Q: The target is a YjgF-like protein from leotiomyceta: MSKATRIPIRTQKAPLPPPFLSQGIVVGDMVFCSGQVGVNPATGKMVEGSIQERTKQILKNLGAVLEAGGSSLQDAVKMNIFLADMNDFAAVNEVYSSFFADPKPARTCVAVKTLPMGTDVEIECAGVVSSVPTRGSRL

The starting nanobody is: QLQLVESGGGLVQAGGSMRLSCAASGFIDKYVMGWHRQAPGKQRELVAKIWQKMTKYDDSVKGRFTISRDNTKNTVYLQMNSLKVEDTAVYYCAAQDPKEDDDEDYWGQGTQVTVSS

The two are predicted to dock like this:
Amino acid sequence: MSKATRIPIRTQKAPLPPPFLSQGIVVGDMVFCSGQVGVNPATGKMVEGSIQERTKQILKNLGAVLEAGGSSLQDAVKMNIFLADMNDFAAVNEVYSSFFADPKPARTCVAVKTLPMGTDVEIECAGVVSSVPTRGSRL
Amino acid sequence: QLQLVESGGGLVQAGGSMRLSCAASGFIDKYVMGWHRQAPGKQRELVAKIWQKMTKYDDSVKGRFTISRDNTKNTVYLQMNSLKVEDTAVYYCAAQDPKEDDDEDYWGQGTQVTVSS
């Protein structure tokens, strides 16, 4: 029997990855997403303003990667949140809570010393494959 | 270049069953594999597709058709039960790369299915 194939995800609905990682990997019934920061894929630039706006963009980016792998944010099983400052916990949760119905995904939230691009929030996740991928601009 | 060859088509009476096969020239694990059909004078339409363990069916075939795959044989199947005259068409196997920026579709040459009343 062959080993499970690891399928890289690439979608233009999320920021294109640097050459040393994939946006996500599908293996078996699971999608593993790289961490996202609040970059708007259409502009290539960090979303300005509040941490709430960056969190919203991050969740949209993760949603796009998950959907390209046959999953969705509602199919997420684990979310890992990394904050530059734990004082932002309530602000991030305000946006975050609006994206998930029951059952909520499992979650870790921690403060870290620094984040890419000097930003204040990064999120990674994993989800379950629940459907045939819908072709975004290409599927 | 992935090549796809369909087989198993032919003539069958309404109410009958038929199984189509699609043999691929390479690994199919990463592709969204599917069956489409084209009746005379109509546009090609999706019948069924499969990704990993997930399937999707056109409403007109739900409950009657089953798509499956065997990755070790690089083969996709379409089991067609309770066939209707309206199912008469050329059936095409297709493979789509799910990656957004490498969106090549591969198609077989088709196999004729004719359902007589």

A: All structures and binding outcomes here are computed predictions, not measurements.

Q: With valine in place of the binder's Pro98, numbering each chain sequentially, does the binder become less sticky?

A: No, it is predicted to become far stickier, and this variant is now the incumbent. The start has no reliable pose, whereas Val98, in CDR3, sits lightly against the target's Ile7, Pro8, Ala68 and Pro133. With such faint contacts, the gain may come from freeing the loop of proline's backbone constraint.

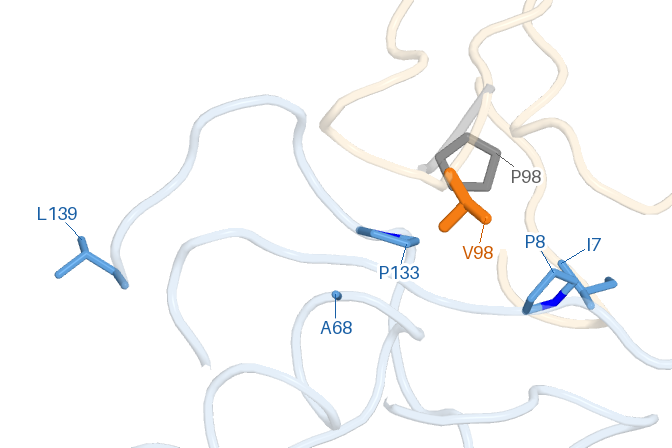
Valine (orange) in place of Pro98 (gray), with target residues in blue, including Ile7, Pro8, Ala68 and Pro133. These views use one predicted model apiece and draw its polar contacts as dashes; the text follows the consensus of the predictions, so the two can differ.

Q: Is tyrosine in place of Val32, histidine in place of Met54 and glutamate in place of Asp103 an improvement?

A: No, it's a large predicted step backward. In the incumbent, Val32 in CDR1 rests on target Pro133, Met54 in CDR2 lies along target Val129, Ser130 and Ser131, and Asp103 in CDR3 grazes target Arg135. The variant cannot be placed with confidence, and no single swap can be blamed.

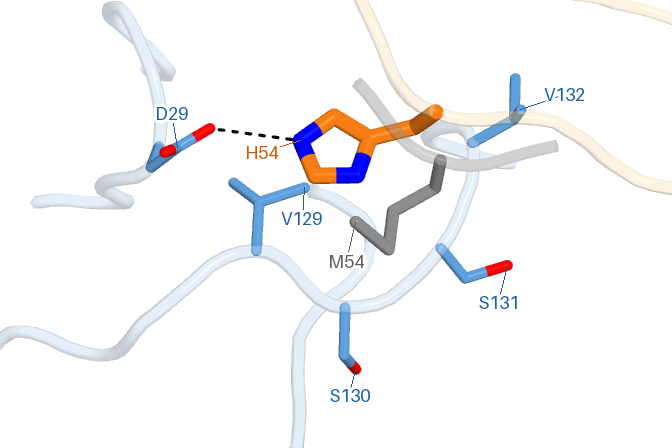
Histidine in place of Met54, with target Val129, Ser130 and Ser131.

Q: Would tyrosine in place of Trp51 compromise the binder's hold?

A: Yes, severely, according to the prediction. Trp51 in CDR2 nestles among the target's Ile7, Val26, Gly69, Val132 and Pro133 and hydrogen-bonds to the Gly69 backbone. Tyrosine leaves no dependable pose, suggesting that this largely hydrophobic patch needs the broader indole ring.

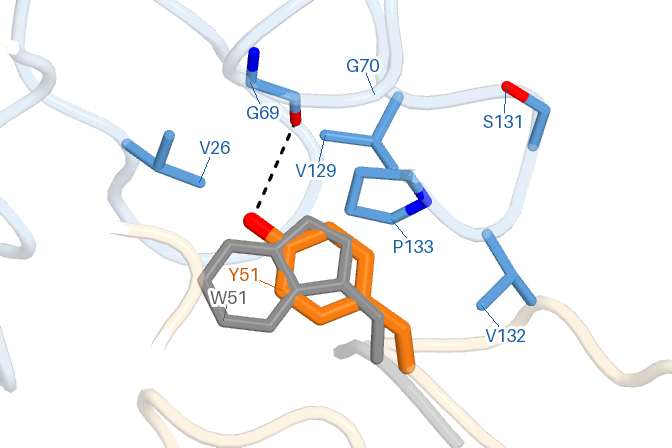
Tyrosine in place of Trp51, with target Val26, Gly69, Val132 and Pro133.

Q: Predict the consequence of aspartate in place of Lys53 for target engagement.

A: Weaker engagement is expected. Lys53 in CDR2 brushes the target's Asp29, while aspartate finds no lasting partner, perhaps because like charges repel. A new contact between binder Glu100 and target Arg135 does not compensate.

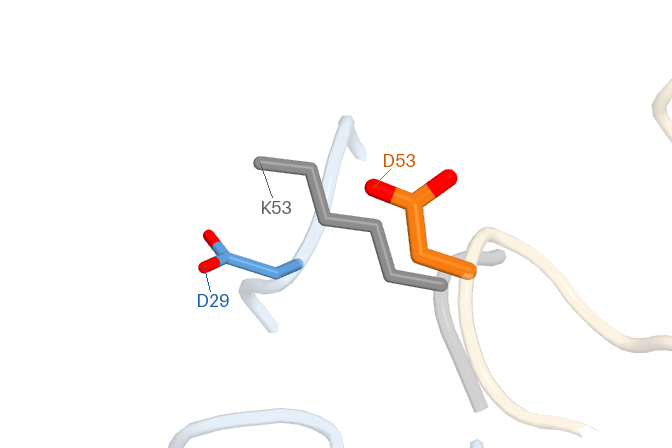
Aspartate in place of Lys53, with target Asp29.

Q: With tyrosine in place of Trp51, isoleucine in place of Met54 and glutamate in place of Gln96, is the binder less sticky?

A: Yes, far less sticky, as modelled. Tyr51 keeps the hydrogen bond to target Gly69 and reaches Val129, but loses Ile7 and Val26. Ile54 adds target Val132 to methionine's contacts, and Glu96 in CDR3 only skims target Arg135 and Arg138, where glutamine lies against Arg135. Other contacts shift both ways. Tyr51 is the likeliest cause, since it is damaging alone.

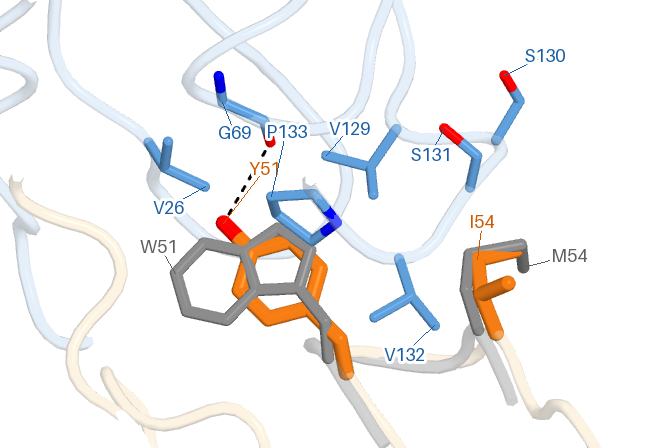
Tyrosine in place of Trp51 and isoleucine in place of Met54, with target Gly69, Val129 and Val132.

Q: Does tryptophan in place of Val98, with leucine in place of Asp101 and glycine in place of Asp105, improve on the incumbent?

A: No, it's a major computed setback, with no trustworthy pose. These CDR3 swaps remove Asp101's salt bridge to target Arg10 and put a bulky ring where valine makes light contact; Asp105 has no regular partner to lose. Crowding at 98 is plausible but not isolated.

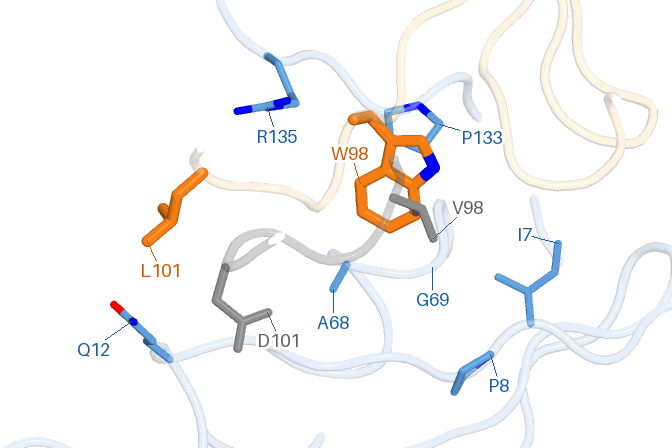
Tryptophan in place of Val98 and leucine in place of Asp101, with target Ile7, Pro8, Gln12 and Pro133.

Q: Would valine in place of Trp51, tyrosine in place of Lys53 and tyrosine in place of Asp102 compromise the hold?

A: Yes, the predicted hold is far weaker, and the pose becomes uncertain. In the incumbent, Lys53 hardly reaches the target and Asp102 in CDR3 makes no consistent contact, so losing Trp51's broad packing probably matters most.

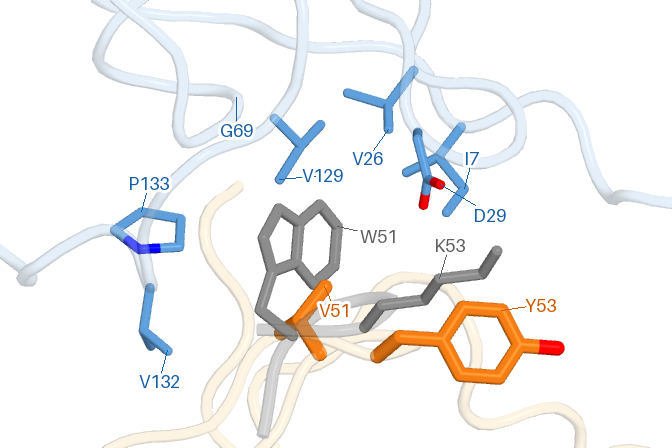
Valine in place of Trp51 and tyrosine in place of Lys53, overlaid on the earlier pose, with target Ile7, Val26, Asp29 and Gly69.

Q: What happens to engagement with glutamate in place of Gln96, leucine in place of Asp101 and glycine in place of Asp103?

A: Stronger engagement is predicted, and all three join Val98 in the incumbent. Glu96 forms a salt bridge with target Arg135 and also meets Leu139. Leu101 trades the salt bridge with target Arg10 for a backbone-to-backbone hydrogen bond, and lies against Arg10, Gln12 and Leu16. Where Asp103 grazes target Arg135, Gly103's backbone bonds to Arg138. The binder's Lys56, Glu100 and Asp105 gain contacts too. CDR3 seems to seat more closely, though the credit belongs to the set.

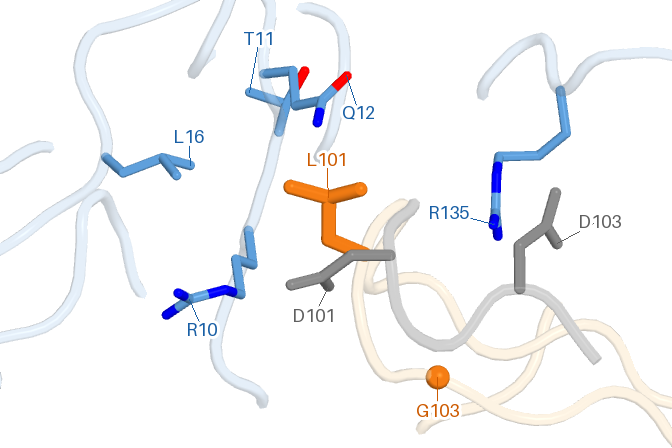
Leucine in place of Asp101 and glycine in place of Asp103, with target Arg10, Gln12, Leu16 and Arg135.

Q: With glutamine in place of the binder's Asp29, serine in place of Gln52 and asparagine in place of Met54, does stickiness fall?

A: Yes, predicted stickiness falls sharply, and no clear pose emerges. The incumbent's Asp29, in CDR1, hydrogen-bonds to target Thr5. Its Gln52, in CDR2, bonds to the target's Gly28 backbone and touches Val26 and Val129. Serine may be too short for that, and asparagine too polar to replace methionine against target Val129.

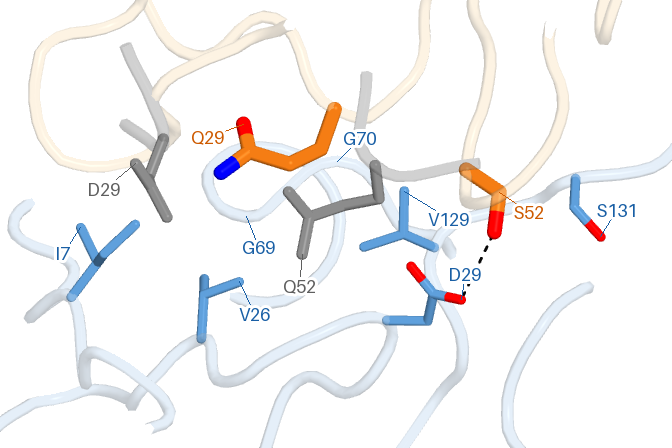
Serine in place of Gln52 and glutamine in place of binder Asp29, with target Ile7, Val26 and Val129.

Q: Is serine in place of Lys49, methionine in place of Gln52 and aspartate in place of Met54 an improvement?

A: No, it's a long step backward in the prediction, without a settled pose. Lys49 in CDR2 leans on target Val132 and Leu139, which serine may not reach. Methionine lacks Gln52's hydrogen-bonding amide, and aspartate brings charge to a packing position. Any of these could contribute.

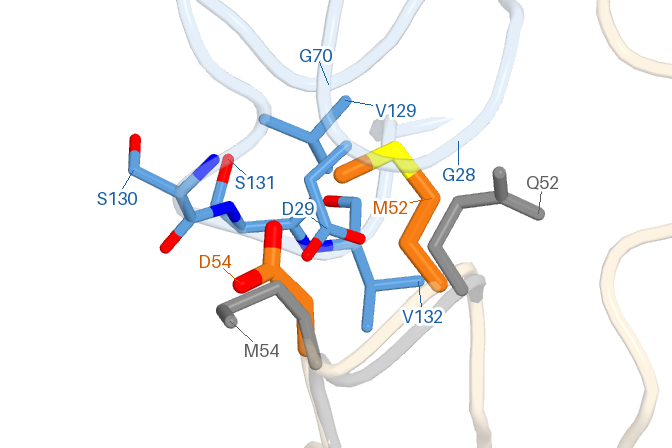
Methionine in place of Gln52 and aspartate in place of Met54, overlaid on the earlier pose, with target Gly28, Val129 and Ser131.

Q: Would aspartate in place of Glu96, valine in place of Leu101 and serine in place of Asp105 compromise the hold?

A: Unlikely; the hold is predicted to tighten, making this the incumbent. Asp96 keeps the salt bridge to target Arg135 and adds one to Arg138. Val101 retains the backbone bond to target Arg10 and touches Thr11 instead of Leu16. Ser105 exchanges a salt bridge with target Arg138 for a hydrogen bond and meets Leu139, while binder Asp97's backbone also bonds to that arginine. Together, the smaller side chains may fit this surface better.

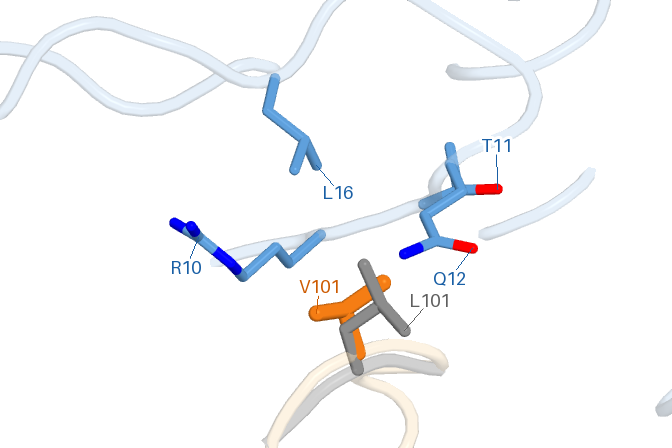
Valine in place of Leu101, with target Arg10, Thr11, Gln12 and Leu16.

Q: Predict engagement with histidine in place of Lys53, serine in place of Glu100 and glutamine in place of Val101.

A: Much weaker engagement is expected. His53 hydrogen-bonds to target Asp29 and touches Val129, but lysine's salt bridge is gone. Ser100 loses glutamate's hydrogen bonds to target Arg10 and Thr11, and Gln101 merely brushes Arg10 and Gln12. Binder Gln52, Lys56 and Asp96 also lose interactions, suggesting that both CDR2 and CDR3 loosen.

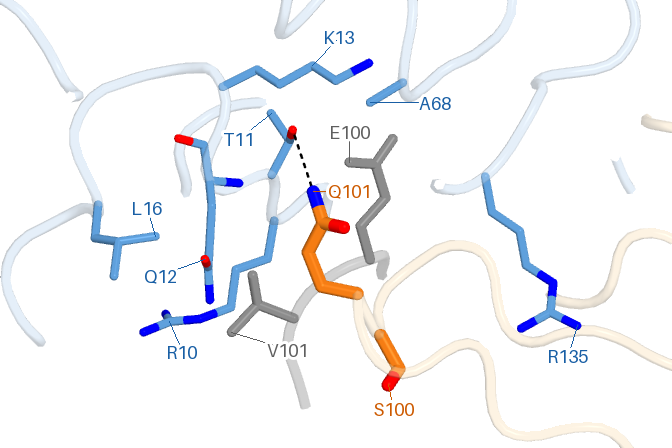
Serine in place of Glu100 and glutamine in place of Val101, with target Arg10, Thr11 and Gln12.

Q: With tyrosine in place of Trp51, tryptophan in place of Val101 and aspartate in place of Ser105, is the binder less sticky?

A: Yes, it is computed to be far less sticky, with no convincing pose. Tyr51 could explain that by itself. Tryptophan may also disturb Val101's backbone pairing with target Arg10, whereas aspartate at 105 is already compatible with target Arg138 in an earlier incumbent.

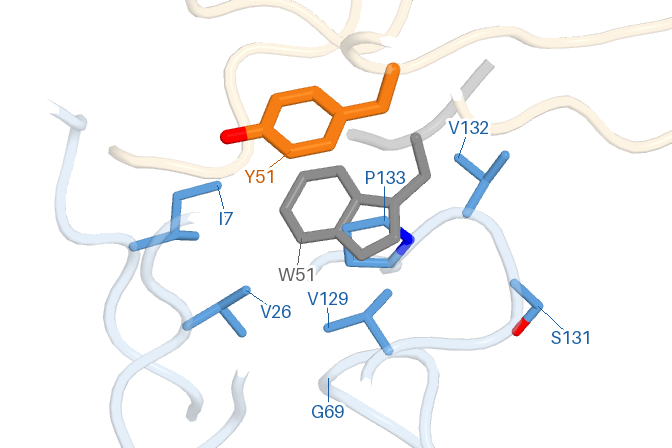
Tyrosine in place of Trp51, with target Ile7, Val26, Gly69 and Pro133.

Q: Does arginine in place of Lys99 improve on the incumbent?

A: No, it's predicted to be about on par, so lysine stays. Arginine at this CDR3 position keeps the contact with target Arg10 and the backbone bond to Arg135, but drops Pro8 and Arg138. Binder Gly103 and Ser105 lose contacts too, so the contacts don't readily explain the even result.

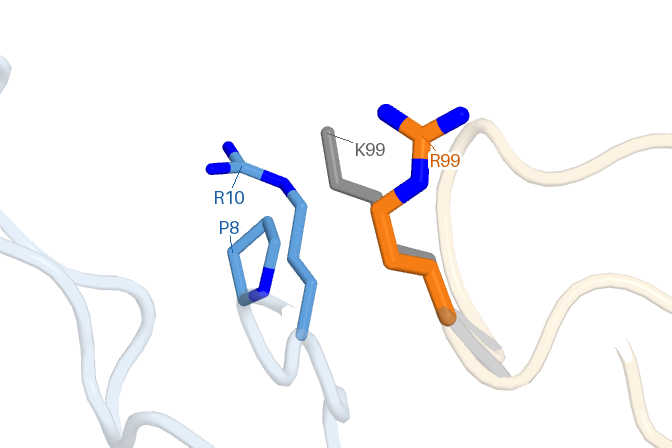
Arginine in place of Lys99, with target Pro8 and Arg10.

Q: Would histidine in place of the binder's Asp29, phenylalanine in place of Met54 and tryptophan in place of Ala95 compromise the hold?

A: Yes, the modelled hold suffers greatly, and the binder has no reliable placement. Asp29's bond to target Thr5 and Met54's fit along target Val129 to Ser131 are both at stake, while Ala95 in CDR3 just reaches target Leu139. The rings may be too bulky, but this trial cannot separate them.

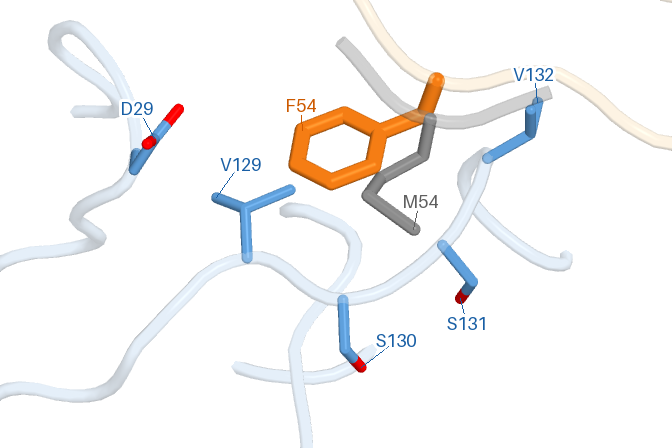
Phenylalanine in place of Met54, with target Val129, Ser130 and Ser131.

Q: What does threonine in place of Lys30 do to engagement?

A: It is predicted to weaken it greatly. Both residues, in CDR1, rest against target Ile7, so the local contact doesn't explain the drop. Elsewhere, binder Gln52 loses target Val129, Lys56 loses target Val132, and Asp97 loses its bond to target Arg138, which may reflect a wider shift in seating.

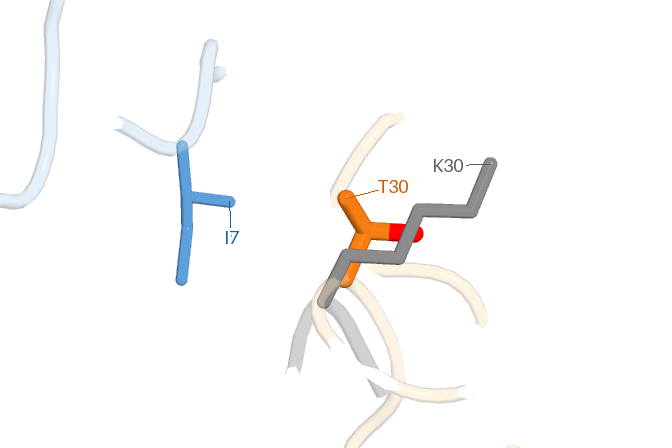
Threonine in place of Lys30, with target Ile7.

Q: Which design comes out best overall?

A: The incumbent from the eleventh trial, predicted to bind far better than the start. It carries Asp96, Val98, Val101, Gly103 and Ser105: QLQLVESGGGLVQAGGSMRLSCAASGFIDKYVMGWHRQAPGKQRELVAKIWQKMTKYDDSVKGRFTISRDNTKNTVYLQMNSLKVEDTAVYYCAADDVKEVDGESYWGQGTQVTVSS

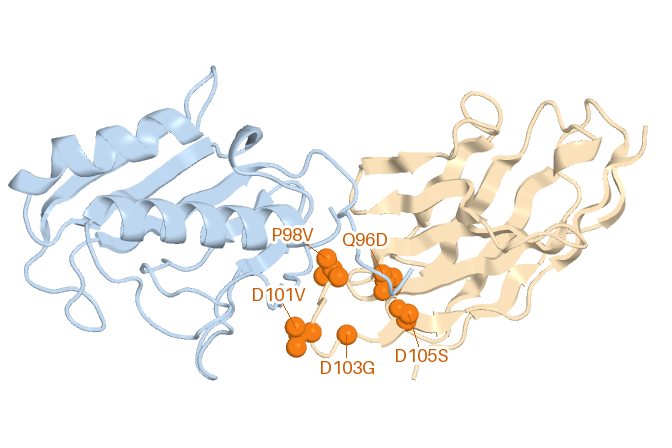
The whole final complex, with the target pale blue, the binder pale orange and side chains that differ from the start as orange spheres.

Q: What does this target want from a binder?

A: In CDR2, the predictions favor tryptophan at 51, covering the hydrophobic patch around target Ile7, Val26 and Pro133. Beside it, Gln52 offers an amide to the target's Gly28 backbone, Lys53 a positive charge to target Asp29, and Met54 a flexible nonpolar chain to target Val129 through Ser131. In CDR1, they favor keeping Lys30.

In CDR3, they favor valine over proline at 98, a short acid at 96 for target Arg135 and Arg138, and small residues at 103 and 105. Glu100 and a modest hydrophobic residue at 101 pair their backbones with target Arg10, and either lysine or arginine serves at 99.

The clearest things to avoid are tyrosine at 51, threonine at 30, aspartate at 53 and proline at 98, each isolated by a single swap. Replacing Gln52 or Met54, or putting tryptophan at 95, 98 or 101, also looks unfavorable, but that evidence, like the preferences at 96, 100, 101, 103 and 105, comes only from combined swaps.